# Fitting a minibinder to a CBS domain protein

Exposed nonpolar side chains offer a binder something to bury, but covering nearby charges and backbone groups takes away their water and calls for polar partners. This site, on a CBS domain-containing protein from Bacillota, posed both problems: its helices and loops mix leucine, isoleucine and methionine with arginine and glutamate.

Target sequence: MNVISLVTPKAQVAYLYDDFTIRQGLEKLRAHGYTAIPVLSREGQYLGTVSEGDFLWQILDQNDNSLRSQEKLPLRRILRKGFNPAVRIDVTMGELLERSMRQSFIPVVDDRGAFVGIVTRQTIIRRLTKPNVDLDEDACYVMTPACSSGVMDASRN

Starting binder, 77 residues: SNLVEKLVTYIIEILVPDEETGEIYWNPKYSAYAFNKMKKKMFELLEKGKSEETIRKEIYKLYEKLKKEYKELLEAQ

This is the structural model for those sequences.
């Protein structure tokens, strides 16, 4: 089983553009019943993910604490650095498995940062319940801190 | 959810280190190897008609063995 076979492609994923207003973003998030949604540039680059809580915290952190004063600001204003980080298509299945415990969905990008789609925890679990579907093992025979997901990911948690 | 989904979820959960305890880091290659071994054991026991409780116990025993092997590999590097 490889990463590409698990991807829900961009055409089937709800996402926002970073130049949407906060009001437009909130309305679209609520209309789909999502708790979090990917945010792209108009050129298709993955910029981050915004949650319901991000809208709330932005409003409460402003001086006037009202949606009306902020609803016309661009959505890029509420993007968190490093929240819900993407993986590249060449991510190992072991790293993808570990990410699935930390992120309910995992954005997937190409080598230029363009958004390709998402992988969900549910899709990973459903695929792994099949008896003849195994995770791909790579040929790395030497275990080093650079090969360990704990050195790269757990230290930043 | 069905029993197979519960057991696969259990395997994934015990492979992910507990951040609070600072348990062993899983190498991506070793995480895939360990998962595949435990899943194979799970299906062998299911085919033998073992109970969920027995399967969970046997999977955990295998996990402990694999964790010890991984720790030894790290020390040998």
């Amino acid at each position: 089983m490889n990463v590409i076979s698990l991807v829900t492609p961009k055409a089937q994923v709800a996402y926002l553009y970073d130049d949407f207003t906060i009001r437009q973003g909130l309305e679209k998030l609520r209309a789909h019943g999502y708790t979090a949604i990917p945010v792209l540039s108009r050129e298709g680059q993955y910029l981050g993910t915004v949650s319901e809580g991000d809208f709330l915290w932005q409003i409460l952190d402003q001086n006037d604490n009202s949606l009306r004063s902020q609803e016309k600001l661009p959505l890029r204003r509420i993007l968190r650095k490093g929240f819900n980080p993407a993986v590249r298509i060449d991510v190992t299945m072991g790293e993808l498995l570990e990410r699935s415990m930390r992120q309910s969905f995992i954005p997937v990008v190409d080598d230029r940062g363009a958004f390709v789609g998402i992988v969900t925890r549910q899709t990973i679990i459903r695929r792994l319940t099949k008896p003849n579907v195994d995770l791909d093992e790579d040929a790395c025979y030497v275990m080093t801190p650079a090969c360990s997901s704990g050195v790269m990911d757990a230290s930043r948690n | 959810s069905n029993l197979v989904e519960k057991l696969v979820t259990y395997i994934i959960e015990i492979l992910v280190p507990d951040e609070e305890t600072g348990e062993i880091y899983w190498n991506p290659k070793y995480s895939a190897y360990a998962f595949n071994k435990m899943k194979k054991k799970m299906f062998e026991l299911l085919e033998k008609g073992k109970s969920e409780e027995t399967i969970r116990k046997e999977i955990y025993k295998l996990y402990e063995k694999l964790k010890k092997e991984y720790k030894e590999l790290l020390e040998a590097q």

All structures and binding changes described here were computed, and none was checked by measurement.

The binder initially met the target mainly through its first two helices. Each set of binder mutations was made on the working design, meaning the best one so far, and compared with it.

## E13D+N27L

This pair was predicted to be tolerated, with binding about unchanged. D13, in helix 1, formed a salt bridge with target R121, whereas E13 had no steady contact. Loop residue 27 lost its packing on target M143, and the pose shifted. Gains and losses may have cancelled, and the starting binder remained the working design.

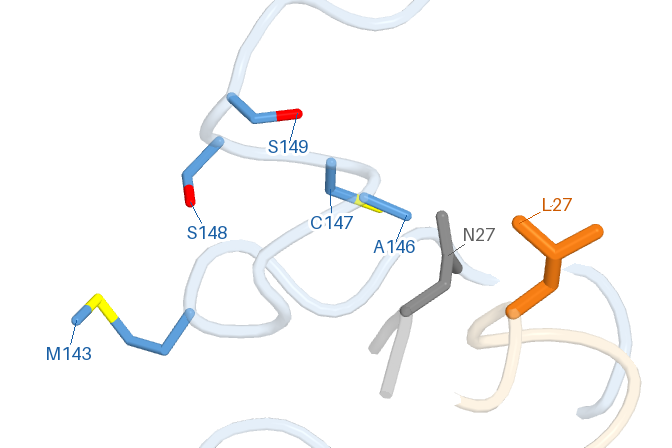
N27L near target M143 and C147, with the old side chain gray, the new one orange and target residues blue. These views use one predicted model apiece and draw its polar contacts as dashes; a bond that most other predictions lack is treated as absent in the text.

## E13D+A32I+K39R

The modelled interaction became stronger. D13 again paired with target R121. In helix 2, the larger I32 packed on target G94 and E98, whereas alanine had touched L135. R39 kept lysine's hydrogen bonds to the target backbone at L128, K130 and V133, a role suited to arginine's multiple donors. The pose shifted, and no mutation could be credited alone. All three were carried forward.

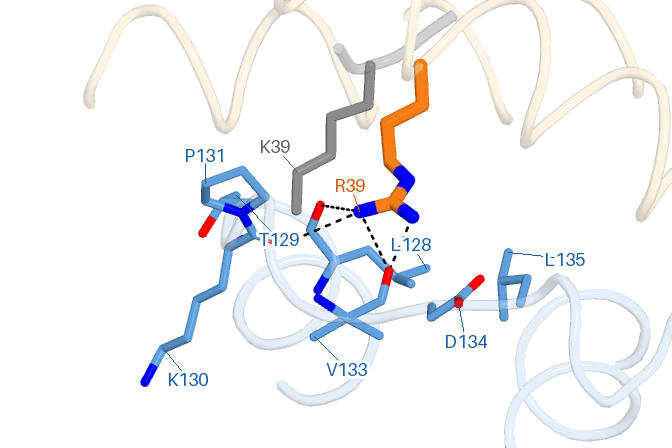
K39R beside target L128, K130 and V133.

## E5L+F35S+Y70F

Computed binding fell sharply, and no reliable complex emerged. In helix 1, E5 had hydrogen-bonded to target Q122 and paired with R126, neither of which leucine can do. In helix 2, serine removed the ring that had covered target L97, L128 and L135. Either loss could explain the result; binder Y70 had no steady contact.

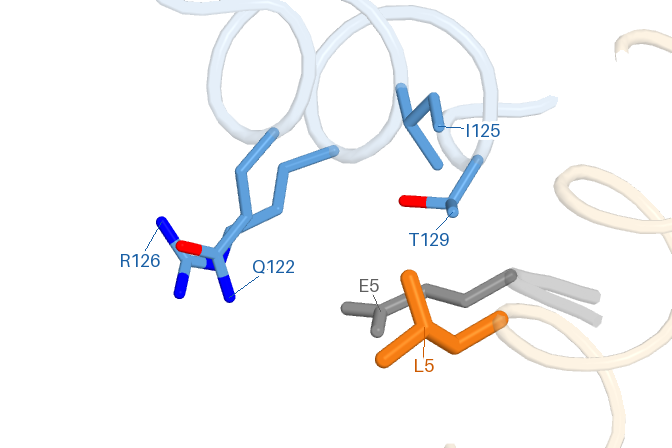
E5L with target Q122, I125, R126 and T129.

## V4K+T9S

These helix 1 mutations were predicted to be advantageous. K4 packed on target T129 as valine had, while the smaller S9 only grazed R121 and I125, loosening threonine's contact with the latter. Binder E5 gained packing on target I125, and binder F43 on target K130, so the helices may have settled more closely. Both mutations joined the working design.

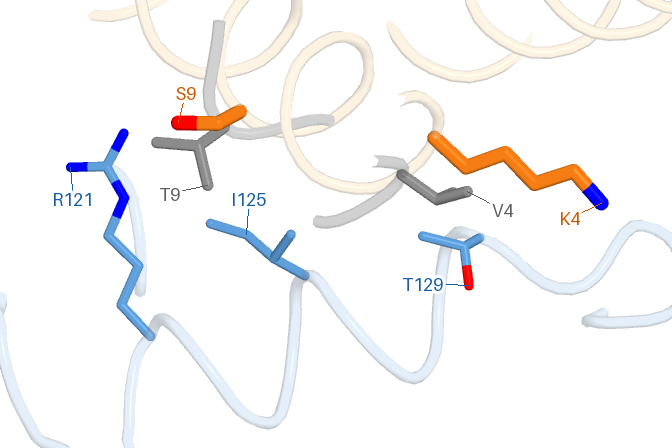
V4K and T9S with target R121, I125 and T129.

## I12W+E69A

This pair was predicted to be very damaging. In helix 1, I12 had fitted against target L97, M101 and I125. Tryptophan reached S100 and R121 but left I125, and the bridge between binder D13 and target R121 disappeared. The bulky ring probably disturbed its neighbors. Position 69, in helix 3, had no steady contact either way.

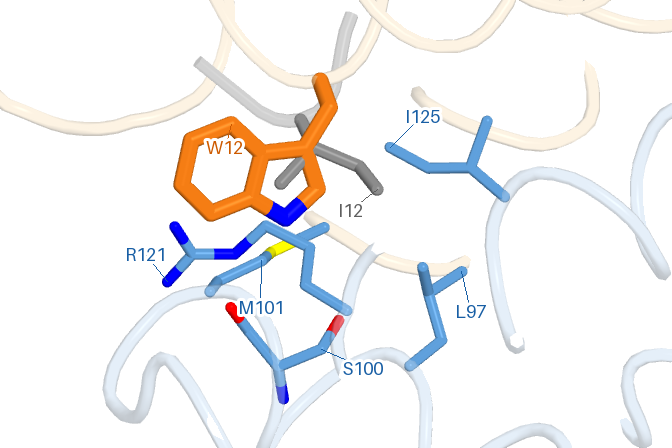
I12W among target L97, S100, M101, R121 and I125.

## V8W+N36Y+E69W

The modelled interaction became far weaker, with no dependable placement of the binder. V8, in helix 1, had nestled against target I125, L128 and T129. N36, in helix 2, had touched target L135 and hydrogen-bonded to E137. Large rings may have crowded either site; binder E69 had no steady contact to lose.

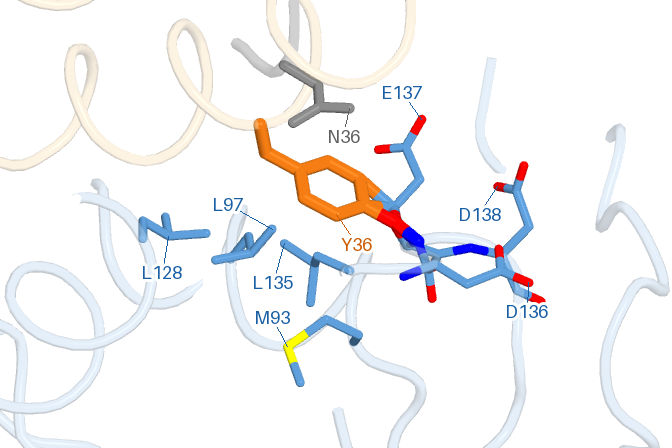
N36Y near target L135 and E137.

## I24E+K65E+L74V

Computed binding went up. Neither loop position 24 nor helix 3 positions 65 and 74 touched the target steadily, before or after. However, neighboring binder Y25 now packed on target M101 and R102 and hydrogen-bonded to the M101 backbone. An indirect repositioning of the loop is plausible, though the contacts did not identify the responsible mutation. All three were kept.

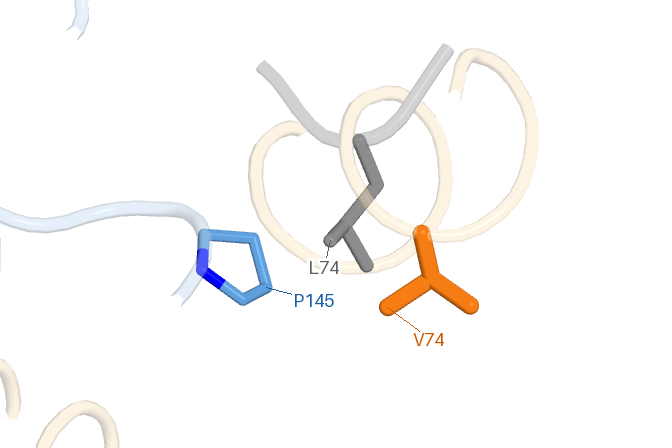
L74V with target P145.

## Y33N+F35Y

These helix 2 mutations were computed to be strongly unfavorable. N33 gave up tyrosine's packing on target C140 and C147. Y35 retained target L97 and L128 but lost L135, and the pose shifted. Burying a hydroxyl among leucines may have been costly, although the loss at position 33 could matter as much.

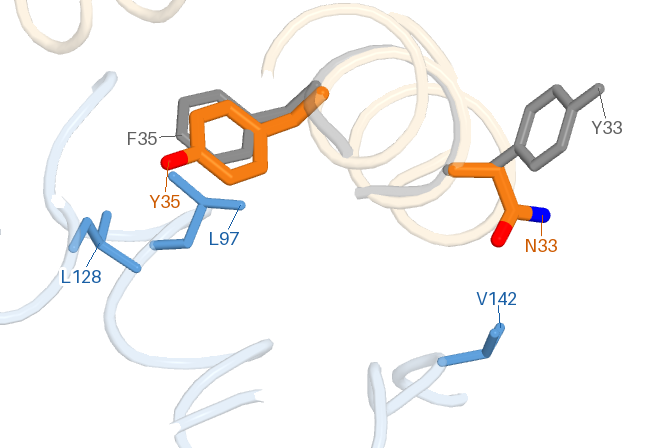
F35Y and Y33N with target L97, L128 and V142, the old binder laid onto the new pose.

## V8F+F35E

The prediction was of severe harm, and the complex could not be modelled with confidence. F8 brought a ring to valine's compact site beside target I125, L128 and T129. E35 replaced the ring facing the target's leucines with a charge. Crowding and the cost of dehydrating a carboxylate were both likely explanations.

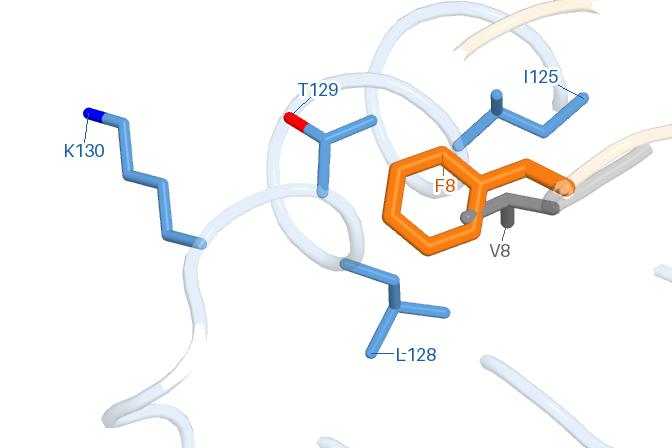
V8F beside target I125, L128 and T129, the variant laid onto the earlier design's pose.

## D13G+F35M

Computed binding dropped steeply. G13 lost the salt bridge to target R121, and glycine also tends to destabilize helices. M35 touched target L97 and M101 but no longer L128 or L135, in a shifted pose. Nonpolar character alone may not replace phenylalanine's broad, rigid shape.

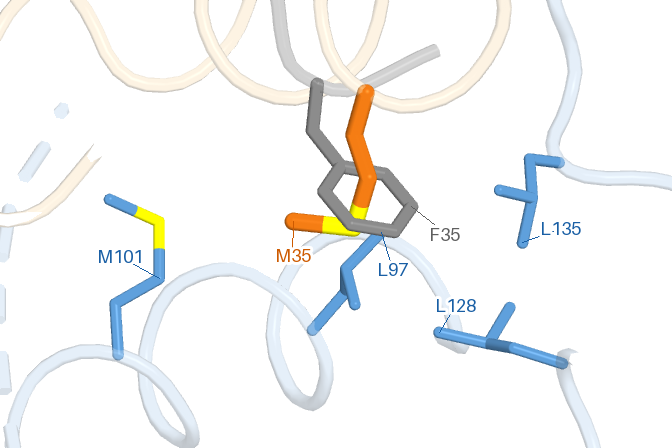
F35M with target L97, M101, L128 and L135.

## Y25I+E69R

The modelled interaction weakened. I25 lost the tyrosine's packing on target M101 and R102 and its backbone hydrogen bond. Binder E24 gained a salt bridge to target R102, apparently too little to compensate. Position 69 still had no steady contact, making the loop the likelier cause.

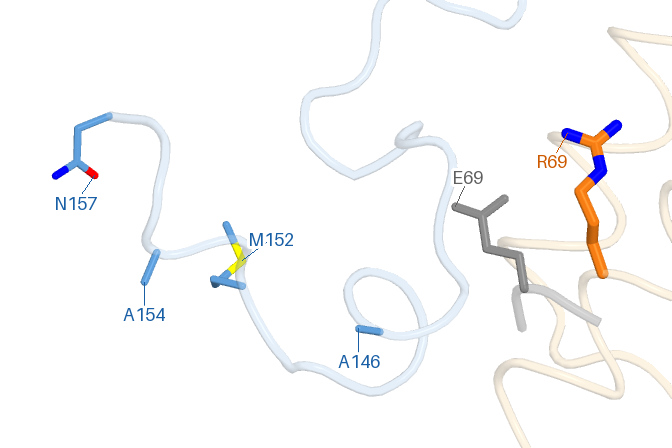
E69R with target A146, M152, A154 and N157.

## E5W+P28R+Y33H

This combination was predicted to be highly damaging. W5 packed on target Q122, I125 and R126, but without glutamate's hydrogen bond or salt bridge. In helix 2, R28 touched target E98 as proline had, while H33 left target C140 and C147 and merely brushed V142. Binder Y25 also lost its contacts, so several losses probably added up.

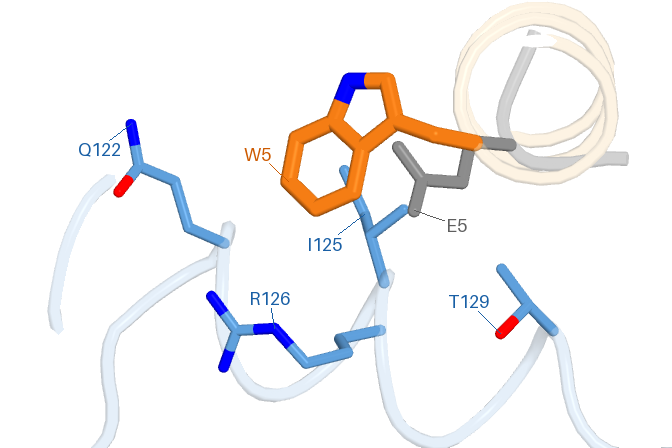
E5W with target Q122, I125, R126 and T129.

## E5D+Y30W+K40D

Computed binding went down markedly. The binder adopted a different pose, with D5 pairing with target K10 and D40 with target R112. W30 lost even tyrosine's faint contacts with target C140 and T144. Aspartate may have been too short to reproduce E5's contacts with target Q122 and R126, and new salt bridges elsewhere did not make a better design.

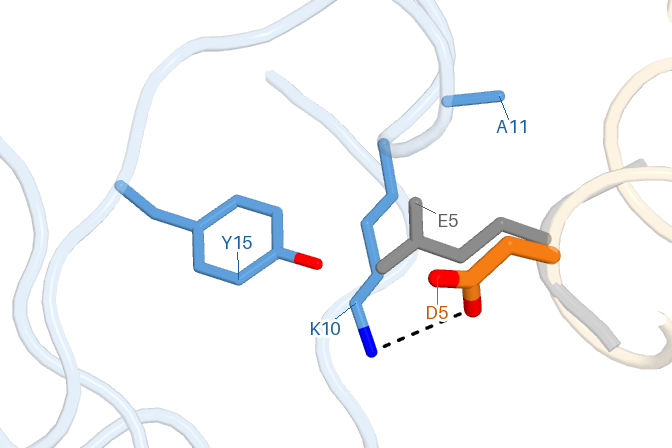
E5D near target K10, A11 and Y15, the old binder laid onto the new pose.

## N36L+R39E

These helix 2 changes were computed to be very unfavorable, leaving no trustworthy pose. Leucine could not supply N36's hydrogen bond to target E137. Glutamate could not donate R39's hydrogen bonds to the target backbone at L128, K130 and V133, and would probably repel the carbonyl oxygens there.

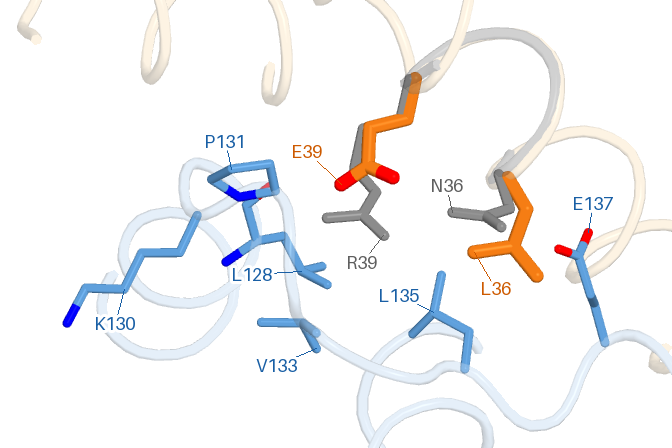
R39E and N36L near target L128, K130, V133 and E137, the variant laid onto the earlier design's pose.

## K29M+S31Y+N36K

This helix 2 trio was predicted to be harmful. M29 lost lysine's contact with target C140. Y31 extended serine's packing on target M101 to L97 and E98, and K36 traded the hydrogen bond to target E137 for a salt bridge with D136. Meanwhile, binder I12, L15 and Y25 each lost a contact, suggesting that the added bulk displaced existing interactions.

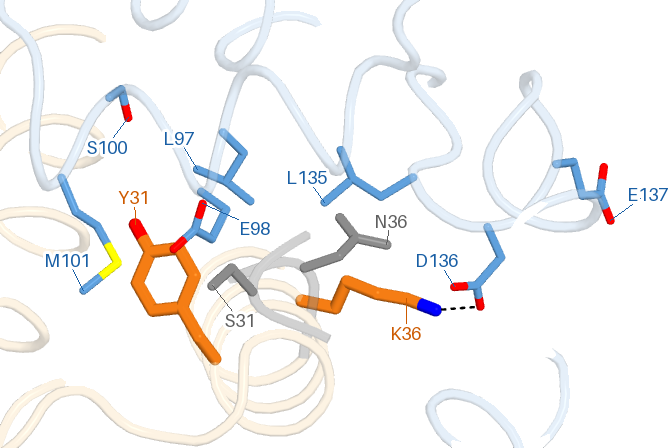
N36K and S31Y with target L97, E98, M101, D136 and E137.

## V8D+D13E+E69I

The modelled interaction was much weaker, and the binder's position became uncertain. D8 put a charge where valine had faced target I125 and L128, the likeliest problem. E13 restored the starting residue, which had not paired steadily with target R121. Binder E69 had been outside the steady interface.

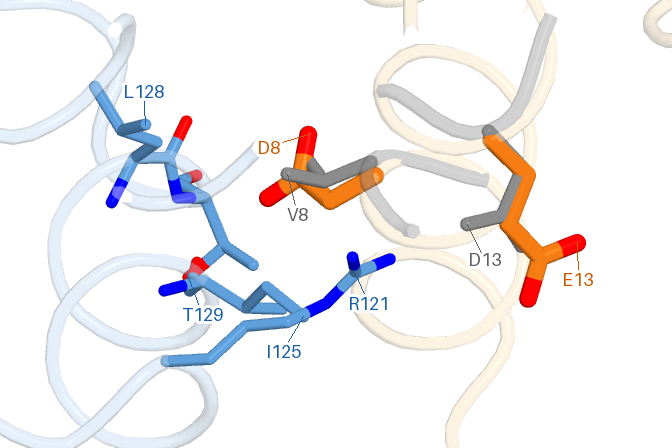
V8D and D13E near target R121, I125, L128 and T129, the variant laid onto the earlier design's pose.

## D13N+Y25E

Computed binding decreased. Neutral N13 lost the salt bridge to target R121. E25 formed one with target R102 but surrendered the packing and backbone hydrogen bond at M101, and the pose shifted. The new charge pair apparently did not repay those losses.

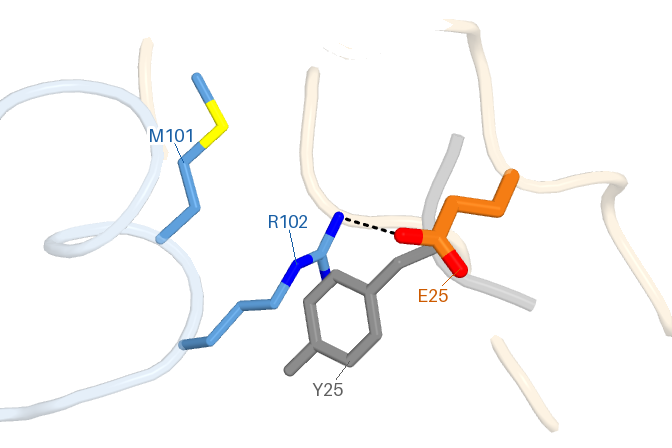
Y25E with target M101 and R102.

## V8F+Y25W

This pair was predicted to be severely damaging, and no credible pose was found. F8 again enlarged the side chain facing target I125, L128 and T129. W25 replaced the tyrosine at target M101 and R102 with a larger ring lacking its hydroxyl. Crowding at position 8 fitted the earlier results, but neither mutation was tested alone.

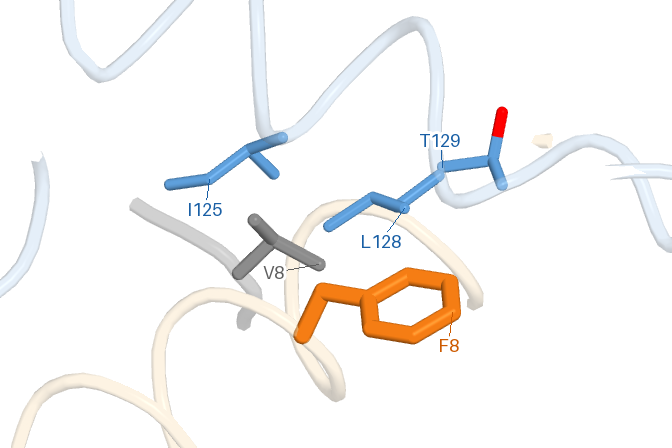
V8F with target I125, L128 and T129.

## What the predictions favor

The best design was the one reached with I24E+K65E+L74V, carrying V4K+T9S+E13D+I24E+A32I+K39R+K65E+L74V in all. Its interface was modelled confidently, and its predicted binding was far stronger than at the start.

Final binder: SNLKEKLVSYIIDILVPDEETGEEYWNPKYSIYAFNKMRKKMFELLEKGKSEETIRKEIYKLYEELKKEYKELVEAQ

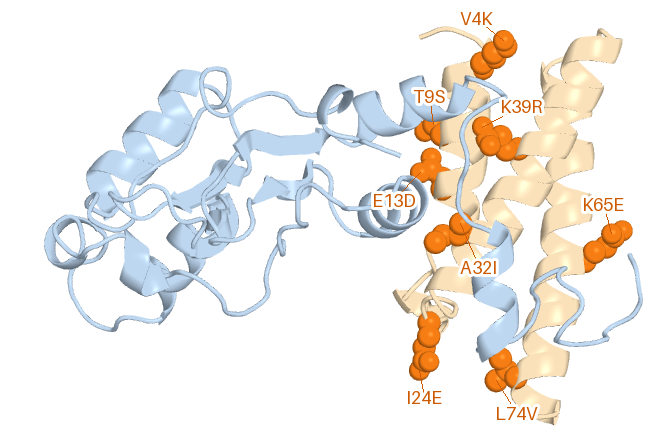
The final complex, with the target pale blue, the binder pale orange and side chains that differ from the start as orange spheres.

Because mutations came in groups, single-position preferences remain inferences. The predictions favor a closely fitted nonpolar center: compact binder V8 against target I125, L128 and T129, aliphatic I12 against target L97, M101 and I125, and the F35 ring across target L97, L128 and L135. Binder I32 extends this to target G94 and E98, while tyrosines at binder positions 25 and 33 cover target M101 and R102, and C140 and C147, respectively.

Around that center, they favor polar groups with the right reach: binder E5 for target Q122 and R126, binder D13 for target R121, binder N36 for target E137, and a positive hydrogen-bond donor such as binder R39 for the target backbone at L128, K130 and V133.

They argue against large rings at binder positions 8 and 12, negative charge at 8, 35 or 39, replacing F35 even with a similar residue, and trading established packing for a new salt bridge.